# A nanobody against a sigma-70 region 4 domain

The surface we are looking at is a pair of helical stretches and the loop between them, offering a mix of hydrophobic, polar and acidic side chains. It belongs to our target, an RNA polymerase sigma-70 region 4 domain-containing protein from Eubacteriales.

The target sequence: MSKSEFETVLSGLECVKRPVEDAVLRNLRLENLRGAITELDVQGQNLLSLRYSGELTMEEIGQIYGISRMAVSKRLKKLHEKLGSSVS

The starting nanobody: QVQLQESGGGLVQAGGSLRLSCAASGSTSSIILMGWYRQAPGKLRELVAAIVSSGPTEYADSVKGRFTISRDNAKNTVYLQMNSLKAEDTAVYYCNALAREYGYSPSYWGQGTQVTVSS

Backbone model:
Amino acid sequence: MSKSEFETVLSGLECVKRPVEDAVLRNLRLENLRGAITELDVQGQNLLSLRYSGELTMEEIGQIYGISRMAVSKRLKKLHEKLGSSVS
Amino acid sequence: QVQLQESGGGLVQAGGSLRLSCAASGSTSSIILMGWYRQAPGKLRELVAAIVSSGPTEYADSVKGRFTISRDNAKNTVYLQMNSLKAEDTAVYYCNALAREYGYSPSYWGQGTQVTVSS
Repeated sequence: MSKSEFETVLSGLECVKRPVEDAVLRNLRLENLRGAITELDVQGQNLLSLRYSGELTMEEIGQIYGISRMAVSKRLKKLHEKLGSSVS
Repeated sequence: QVQLQESGGGLVQAGGSLRLSCAASGSTSSIILMGWYRQAPGKLRELVAAIVSSGPTEYADSVKGRFTISRDNAKNTVYLQMNSLKAEDTAVYYCNALAREYGYSPSYWGQGTQVTVSS
């Protein structure tokens, strides 16, 4: 994942998981999220890149991988859950 | 409608290199992704590499570090540089373009080009 792809993915994930909070808590959450993303396997990082940096829909990602929109949605949900445990 | 023309396949010795090209024509402004898939005899078609119009690339684990996808937007052409080729890379390689229309994303395919890697 390139540096600019990483930052775009981070920004997109921040929007999905953003609670209302002060700047200190937000910065700590972002640092934890950065770490969690780097610990994902290649398949997880690729999926996030397609979704947030590529701005592809779940249906479009499904066409790329040859799987259903529902299967893409389930994979993204699992990734978000894994990332949420790192930013709590 | 989008039409795809592949070129660059052939016979090559293991450890060698090939460069595949895929030129898109027609309604090319709607293309959001182009990529390469391959199908070996008796196997399912698999993604090899893709490049999104906005920049992101994806590679199959089996080709990462050996293959590079790139794009020439002026020519509506994508390339697959295949280095360090192995017998396992022998397959028919298909170009794919994913377009985006009003709420639907049709996919277009080339006719395929044979890549054969001999030892």

We number sequentially along each chain, without an antibody numbering scheme. All structures and effects here come from a structural model, so they are predictions that no measurement has verified.

On the target, N46, S49, L50, S53 and G54 lie along one helix, E55 to T57 form the loop, and E59, E60, Q63, I64 and Y65 belong to the next helix. Every replacement is made in the binder. Each mutant is built on and compared with the baseline, the best design so far.

## 1. T57V/L98T/R100M/S107D

T57V/L98T/R100M/S107D likely disfavors complex formation, and strongly. In the baseline's CDR3, R100 forms a salt bridge with target E60 and a hydrogen bond to the backbone of E55, while L98 rests against E60. Binder T57 and S107 only graze the target. Methionine can make neither of arginine's bonds, but the mutant has no reliable pose, and we cannot single out one replacement.

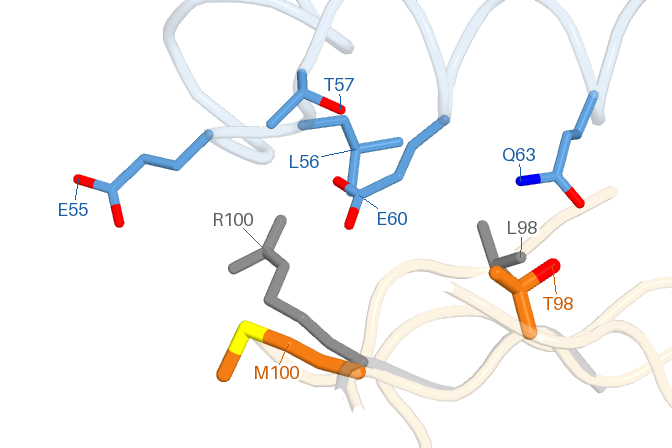
R100M and L98T overlaid on the earlier pose near E55 and E60, with old side chains gray, new ones orange and target residues blue. Here and below, any dashes link polar atoms that lie close in one sampled model; the discussion ignores those that don't recur across predictions.

## 2. I32V/S54N/P56M/E58L

Swap in I32V/S54N/P56M/E58L and we get a stronger predicted binder, which becomes the baseline. In CDR2, N54 hydrogen-bonds to the backbone of target S53, which serine only brushed. M56 keeps proline's contacts with target E5 and S53 and adds S49 and L50. L58 trades glutamate's hydrogen bond to target Y65 for packing on L50, still touching N46. In CDR1, V32 loses isoleucine's contacts with target L56 and E60. Better hydrophobic cover of L50 may explain the gain, though the replacements share the credit.

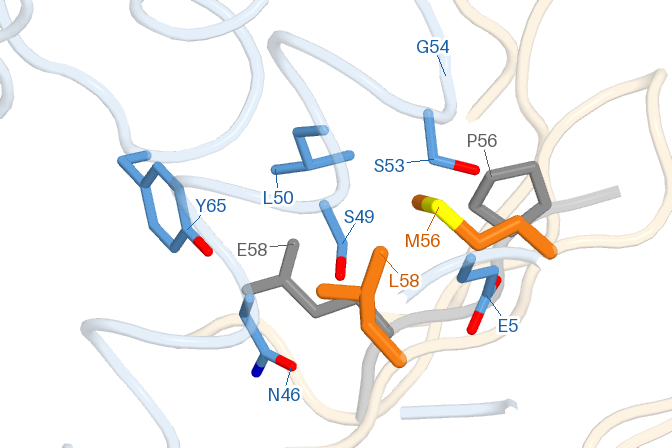
P56M and E58L beside target N46, S49, L50, S53 and Y65.

## 3. V52P/L98V/R100Y/S105A

For V52P/L98V/R100Y/S105A, the prediction is greatly weakened binding. Binder S105 normally hydrogen-bonds to target E60 and, through its backbone, to Q63. Alanine lacks its hydroxyl, and tyrosine lacks R100's charge, so E60 may lose both partners. Valine also shortens L98, which lay against E60, Q63 and I64, while proline constrains a CDR2 position with little contact. No dependable pose emerges to separate these effects.

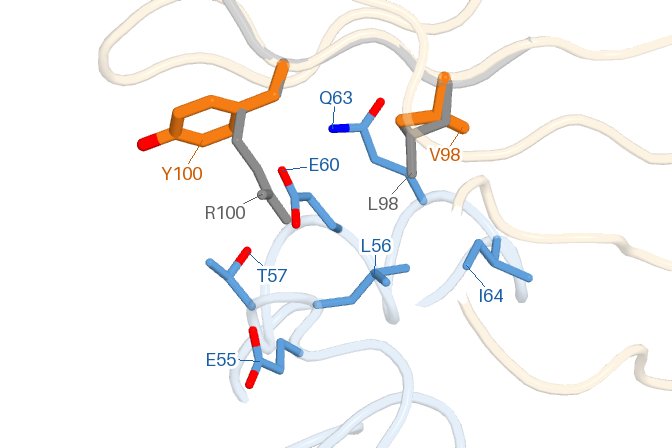
R100Y and L98V overlaid on the earlier pose near target E55, E60, Q63 and I64.

## 4. L98I

In the L98I mutant, the modelled interaction is strengthened, and we carry it forward as the baseline. Notice that I98 touches less of the target than leucine did, keeping E60 but leaving Q63 and I64. Elsewhere, binder M56 picks up target N46. Isoleucine branches closer to the backbone and may settle CDR3 differently, but the contacts alone do not explain the improvement.

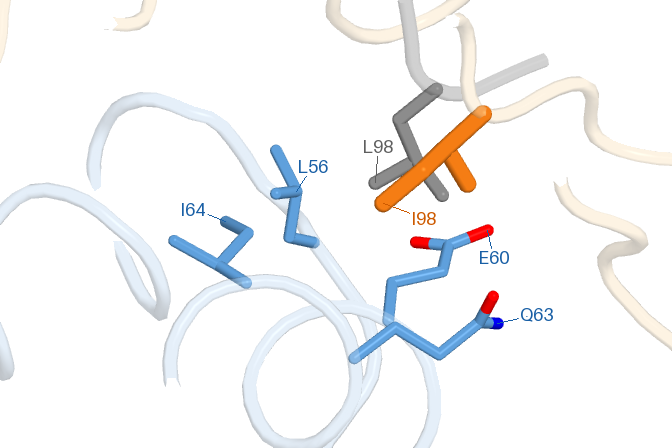
L98I beside target E60, Q63 and I64.

## 5. M56P

M56P likely leaves complex formation about the same, so we keep methionine. The restored proline sits on target S53 and G54, where methionine covered N46, S49 and L50. Binder N54 loses a hydrogen bond to S53, but it and V52 now meet G54, and framework L47 meets I64. These shifts seem to balance, suggesting that M56 alone does not account for the gain in mutant 2.

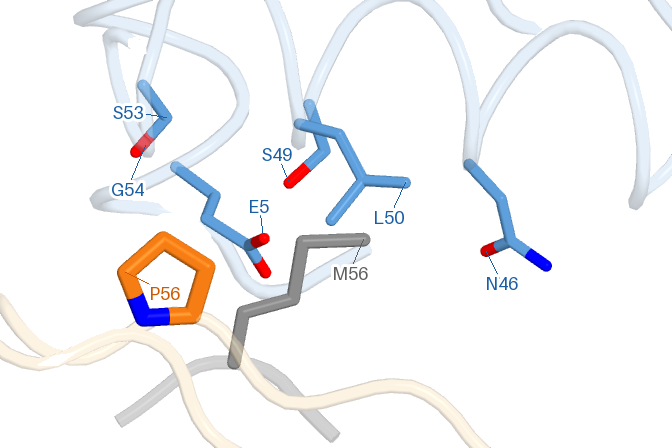
M56P beside target N46, S49, L50, S53 and G54.

## 6. S105Y

Put in S105Y and the nanobody is expected to bind far more weakly. Serine fits closely against target E60, hydrogen-bonding to it while the binder backbone bonds to Q63. Tyrosine also has a hydroxyl, but at the end of a large ring. The model cannot place this mutant with confidence, and the likely inference is that the ring is too bulky here.

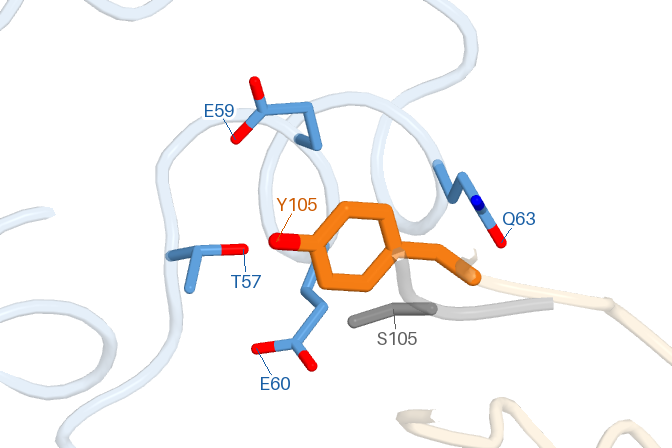
S105Y near target T57, E59, E60 and Q63.

## 7. M56P/L58P/I98L/P106S

M56P/L58P/I98L/P106S weakens predicted binding. P56 again moves to target S53 and G54, P58 retains N46 and L50, L98 regains Q63 and I64, and position 106 still only skims Q63. Binder L47, Y59 and D61 find new contacts with target Y65, N46 and V42, respectively, while N54 loses a bond to S53. Undoing L98I plausibly contributes, but its share is not isolated.

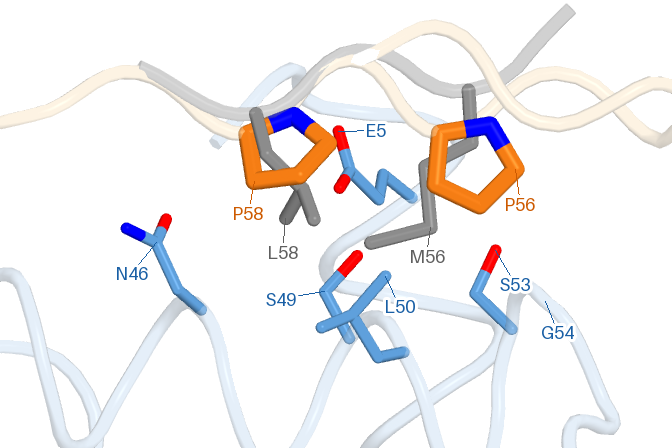
M56P and L58P near target N46, L50, S53 and G54, with the old binder overlaid on the new pose.

## 8. P106R

In the P106R mutant, the computed interaction is essentially preserved, and the baseline stands. Arginine, like proline, has only glancing contact with target Q63, though binder R100 gains some packing on E60. This CDR3 position probably lies too far toward the rim for its side chain to matter much.

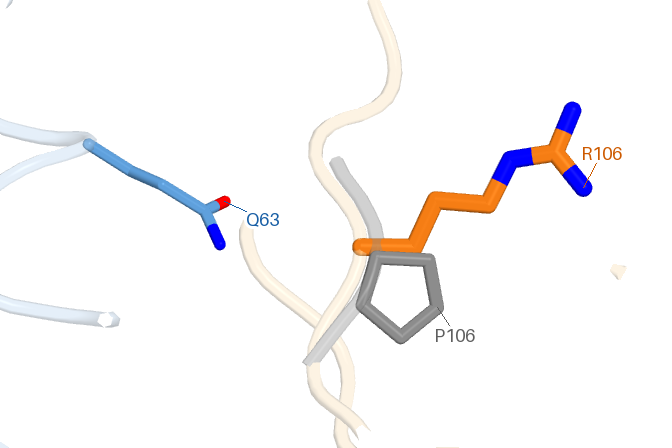
P106R beside target Q63.

## 9. N54T/I98L/R100K/S107E

N54T/I98L/R100K/S107E likely works heavily against complex formation. The mutant has no trustworthy pose, so we reason from the baseline, where N54 bonds to target S53, I98 lies on E60, and S107 bonds to Q63. Lysine keeps R100's charge but lacks the broad guanidinium group that engages both E60 and the E55 backbone. That may matter, as may the added acid, but neither is tested alone.

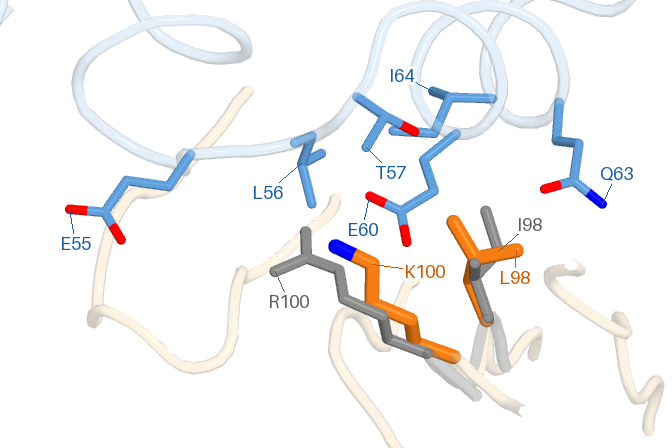
R100K and I98L near target E55, E60, Q63 and I64.

## 10. L33M

Swap in L33M and predicted binding is much like the baseline's, so leucine stays. Both side chains reach from CDR1 to pack against target I64. They are hydrophobic and similar in size, which appears to be enough for this contact.

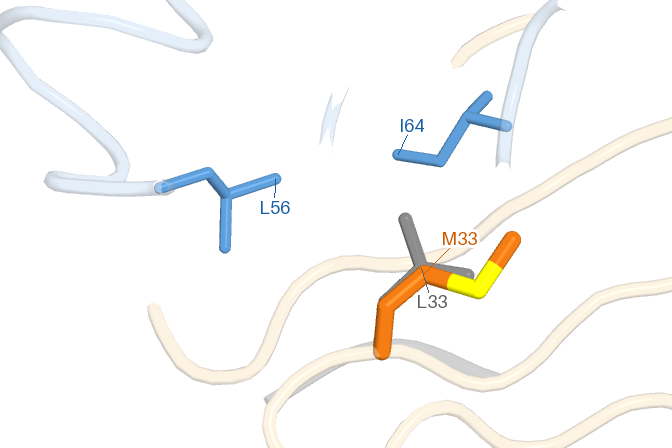
L33M beside target L56 and I64.

## 11. L33F/I98T/Y104W/S105Y

With L33F/I98T/Y104W/S105Y, computed binding falls sharply, and no convincing pose remains. Larger rings replace L33, which meets target I64, and Y104, which brushes E59, while threonine makes I98's spot against E60 more polar. S105Y is already very costly alone and could explain the whole result, so we learn little about its companions.

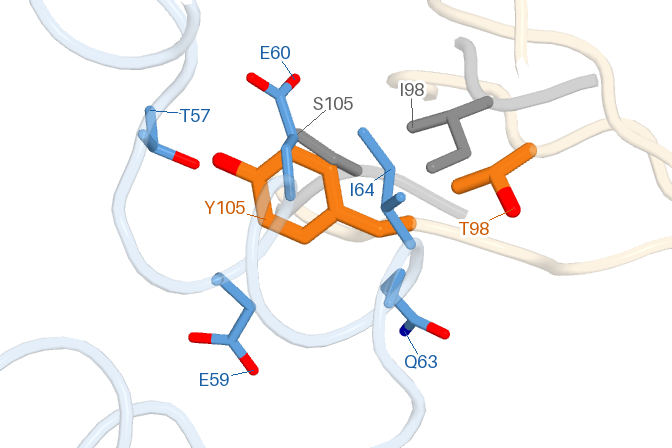
S105Y and I98T near target E60, Q63 and I64.

## 12. L58W/I98Q/R100K/S105D

In the L58W/I98Q/R100K/S105D mutant, the predicted interaction is severely weakened. Tryptophan needs more room than leucine occupies against target N46 and L50. The other replacements all change residues that meet target E60, and aspartate at 105 would put a negative charge beside that glutamate. Crowding and repulsion are both plausible, but the pose is too uncertain to tell.

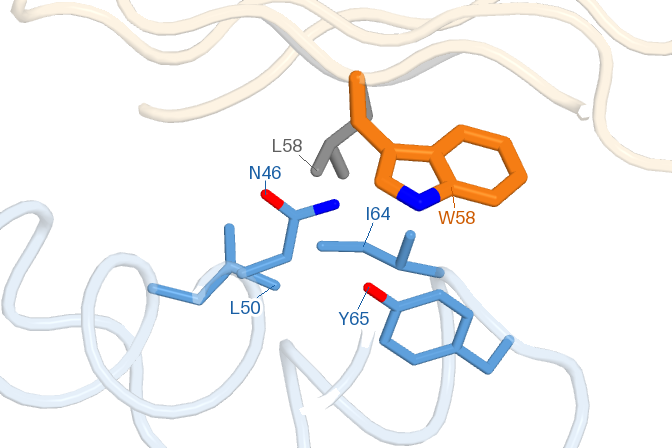
L58W overlaid on the earlier pose near target N46, L50, I64 and Y65.

## 13. V52M

V52M likely disfavors complex formation. Valine in CDR2 sits lightly over target L50, G54 and L56, whereas methionine packs properly on both leucines. Yet binder N54 loses a hydrogen bond to S53, and M56 shifts from N46 toward S53. The longer side chain may be displacing its neighbors, so extra hydrophobic contact need not pay.

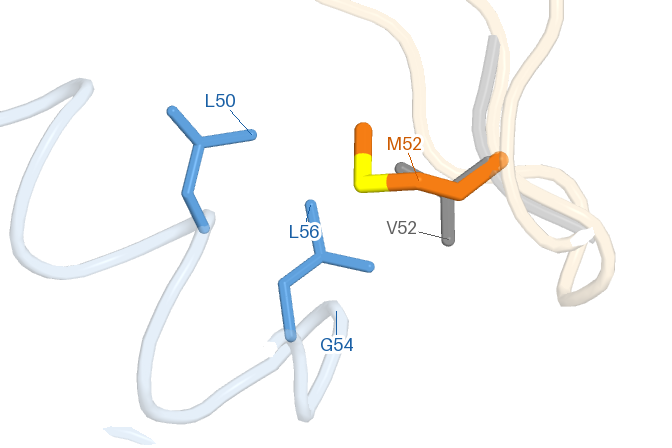
V52M near target L50, G54 and L56, with the old binder overlaid on the new pose.

## 14. L58D

Introduce L58D and we have a weaker predicted binder. Aspartate hydrogen-bonds to target N46 and Y65 but gives up leucine's packing on N46 and L50. Binder L47 gains contact with I64 and Y65, while M56 leaves N46 and N54 loses a bond to S53. The new hydrogen bonds apparently do not repay the lost packing and the cost of drawing a charge away from water.

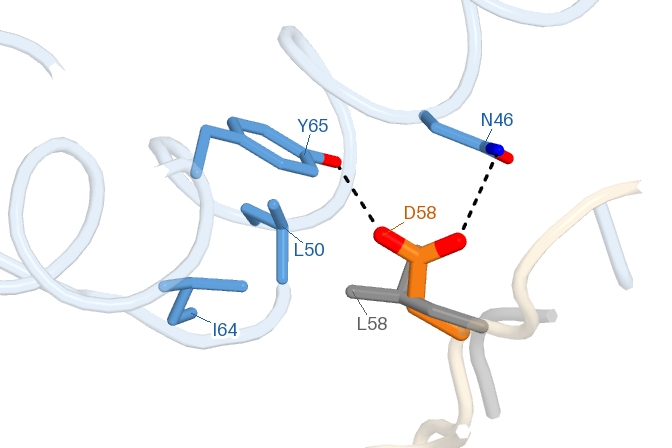
L58D beside target N46, L50, I64 and Y65.

## 15. S107R

S107R leaves modelled binding roughly as it is, and we retain serine. Serine hydrogen-bonds to target Q63, while arginine lies along that residue and bonds to its backbone. This end of CDR3 seems able to accommodate a short or a long polar side chain.

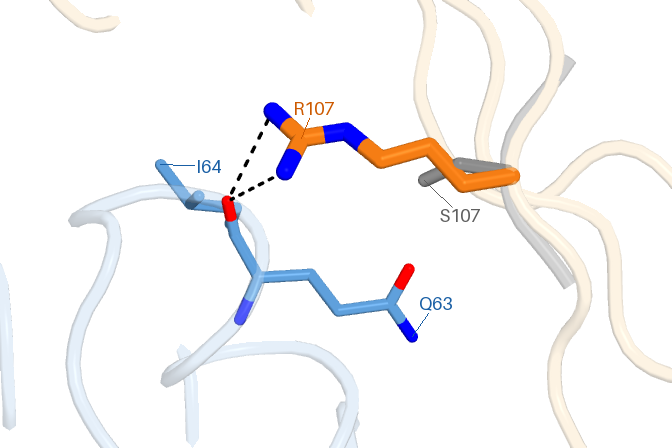
S107R beside target Q63 and I64.

## 16. R100L

In the R100L mutant, the expected interaction is drastically weakened, and the model finds no secure pose. Here position 100 changes alone. Leucine offers neither a charge for target E60 nor a side-chain donor for the E55 backbone, which suggests that these bonds anchor CDR3.

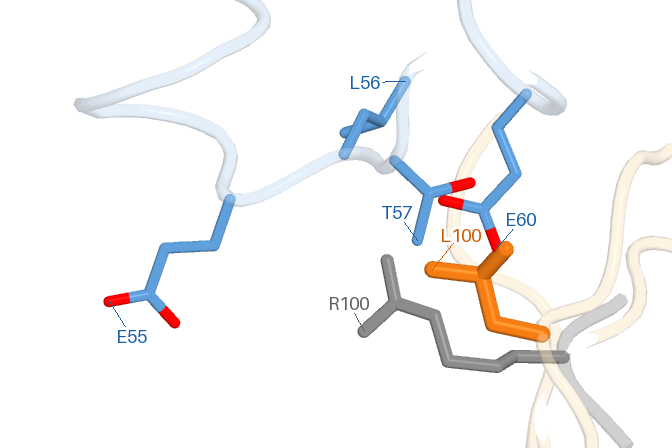
R100L overlaid on the earlier pose near target E55, L56, T57 and E60.

## 17. L58P

L58P likely disfavors complex formation by a wide margin. Proline still touches target N46 but loses L50, and binder M56 comes off N46. Its short ring also restricts the backbone and may distort CDR2. In mutant 7, P58 kept L50 and the penalty was smaller, so its effect seems to depend on the surrounding residues.

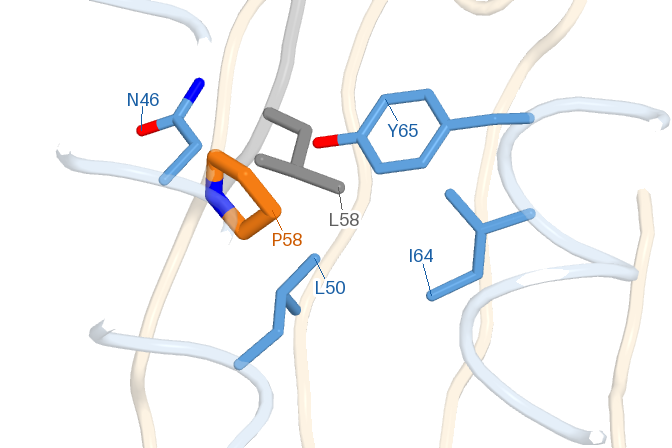
L58P beside target N46, L50, I64 and Y65.

## 18. R100N

Swap in R100N and the nanobody ends up a much weaker binder in the model. Asparagine still hydrogen-bonds to target E60, but the salt bridge and the bond to the E55 backbone disappear, and binder N54 loses a bond to S53. A short neutral donor seems a poor substitute for arginine's charge and reach.

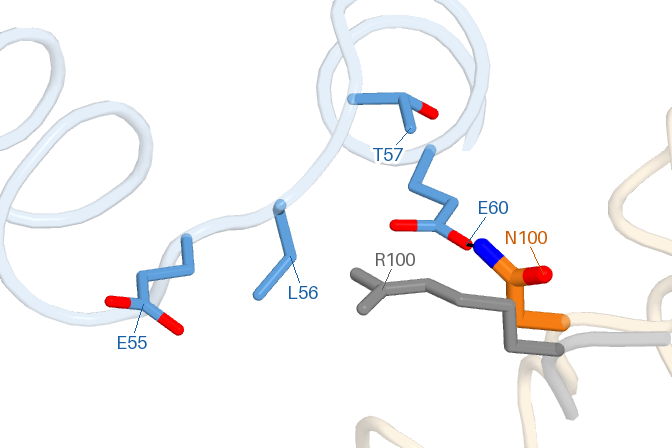
R100N beside target E55, L56, T57 and E60.

## 19. V32H/L33G/N54Q/R100G

V32H/L33G/N54Q/R100G greatly reduces predicted binding and leaves the pose unresolved. The glycines remove the side chains that meet target I64, E55 and E60. Glutamine lengthens the binder's partner for S53, and histidine enlarges a residue that only grazed E60. Judging from the single mutants, losing R100 could be enough.

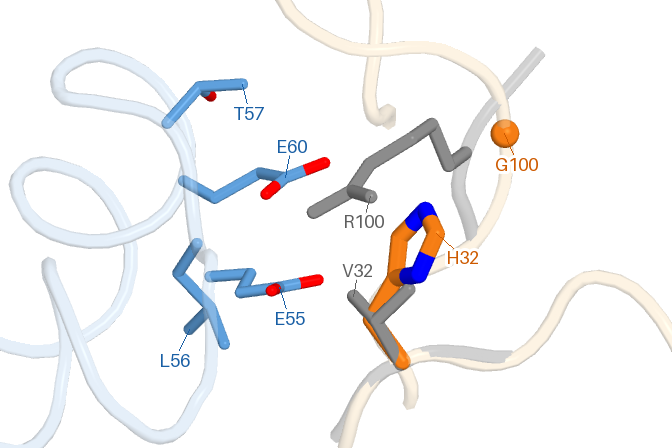
R100G and V32H overlaid on the earlier pose near target E55, L56 and E60.

## What the target asks of a binder

The best design is mutant 4, carrying I32V/S54N/P56M/E58L/L98I. It is predicted to bind far better than the starting nanobody, with moderate confidence in its modelled interface.

Its sequence: QVQLQESGGGLVQAGGSLRLSCAASGSTSSIVLMGWYRQAPGKLRELVAAIVSNGMTLYADSVKGRFTISRDNAKNTVYLQMNSLKAEDTAVYYCNAIAREYGYSPSYWGQGTQVTVSS

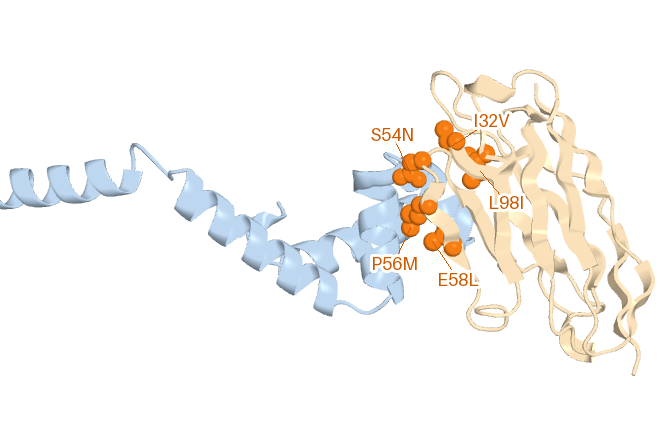
The final complex, with the target pale blue, the binder pale orange and side chains that differ from the start as orange spheres.

The predictions favor an interface built around target E60. The binder supplies arginine at 100 to pair with it and reach the E55 backbone, a small serine at 105 to hydrogen-bond to it, and isoleucine in preference to leucine at 98.

Along the other helix, they favor leucine at binder position 58, covering target N46 and L50, with a compact valine at 52. Binder N54 bonds to target S53, though its benefit is never isolated. Target I64 accepts leucine or methionine at 33, and its backbone bonds to framework Y37, which is never varied. There is also latitude for proline at 56 and arginine at 106 or 107.

The predictions argue against replacing R100, putting a bulky ring at 105, lengthening V52, or placing aspartate or proline at 58. Above all, they favor additions that leave neighboring interactions intact, since more contact at one position can come with a poorer design overall.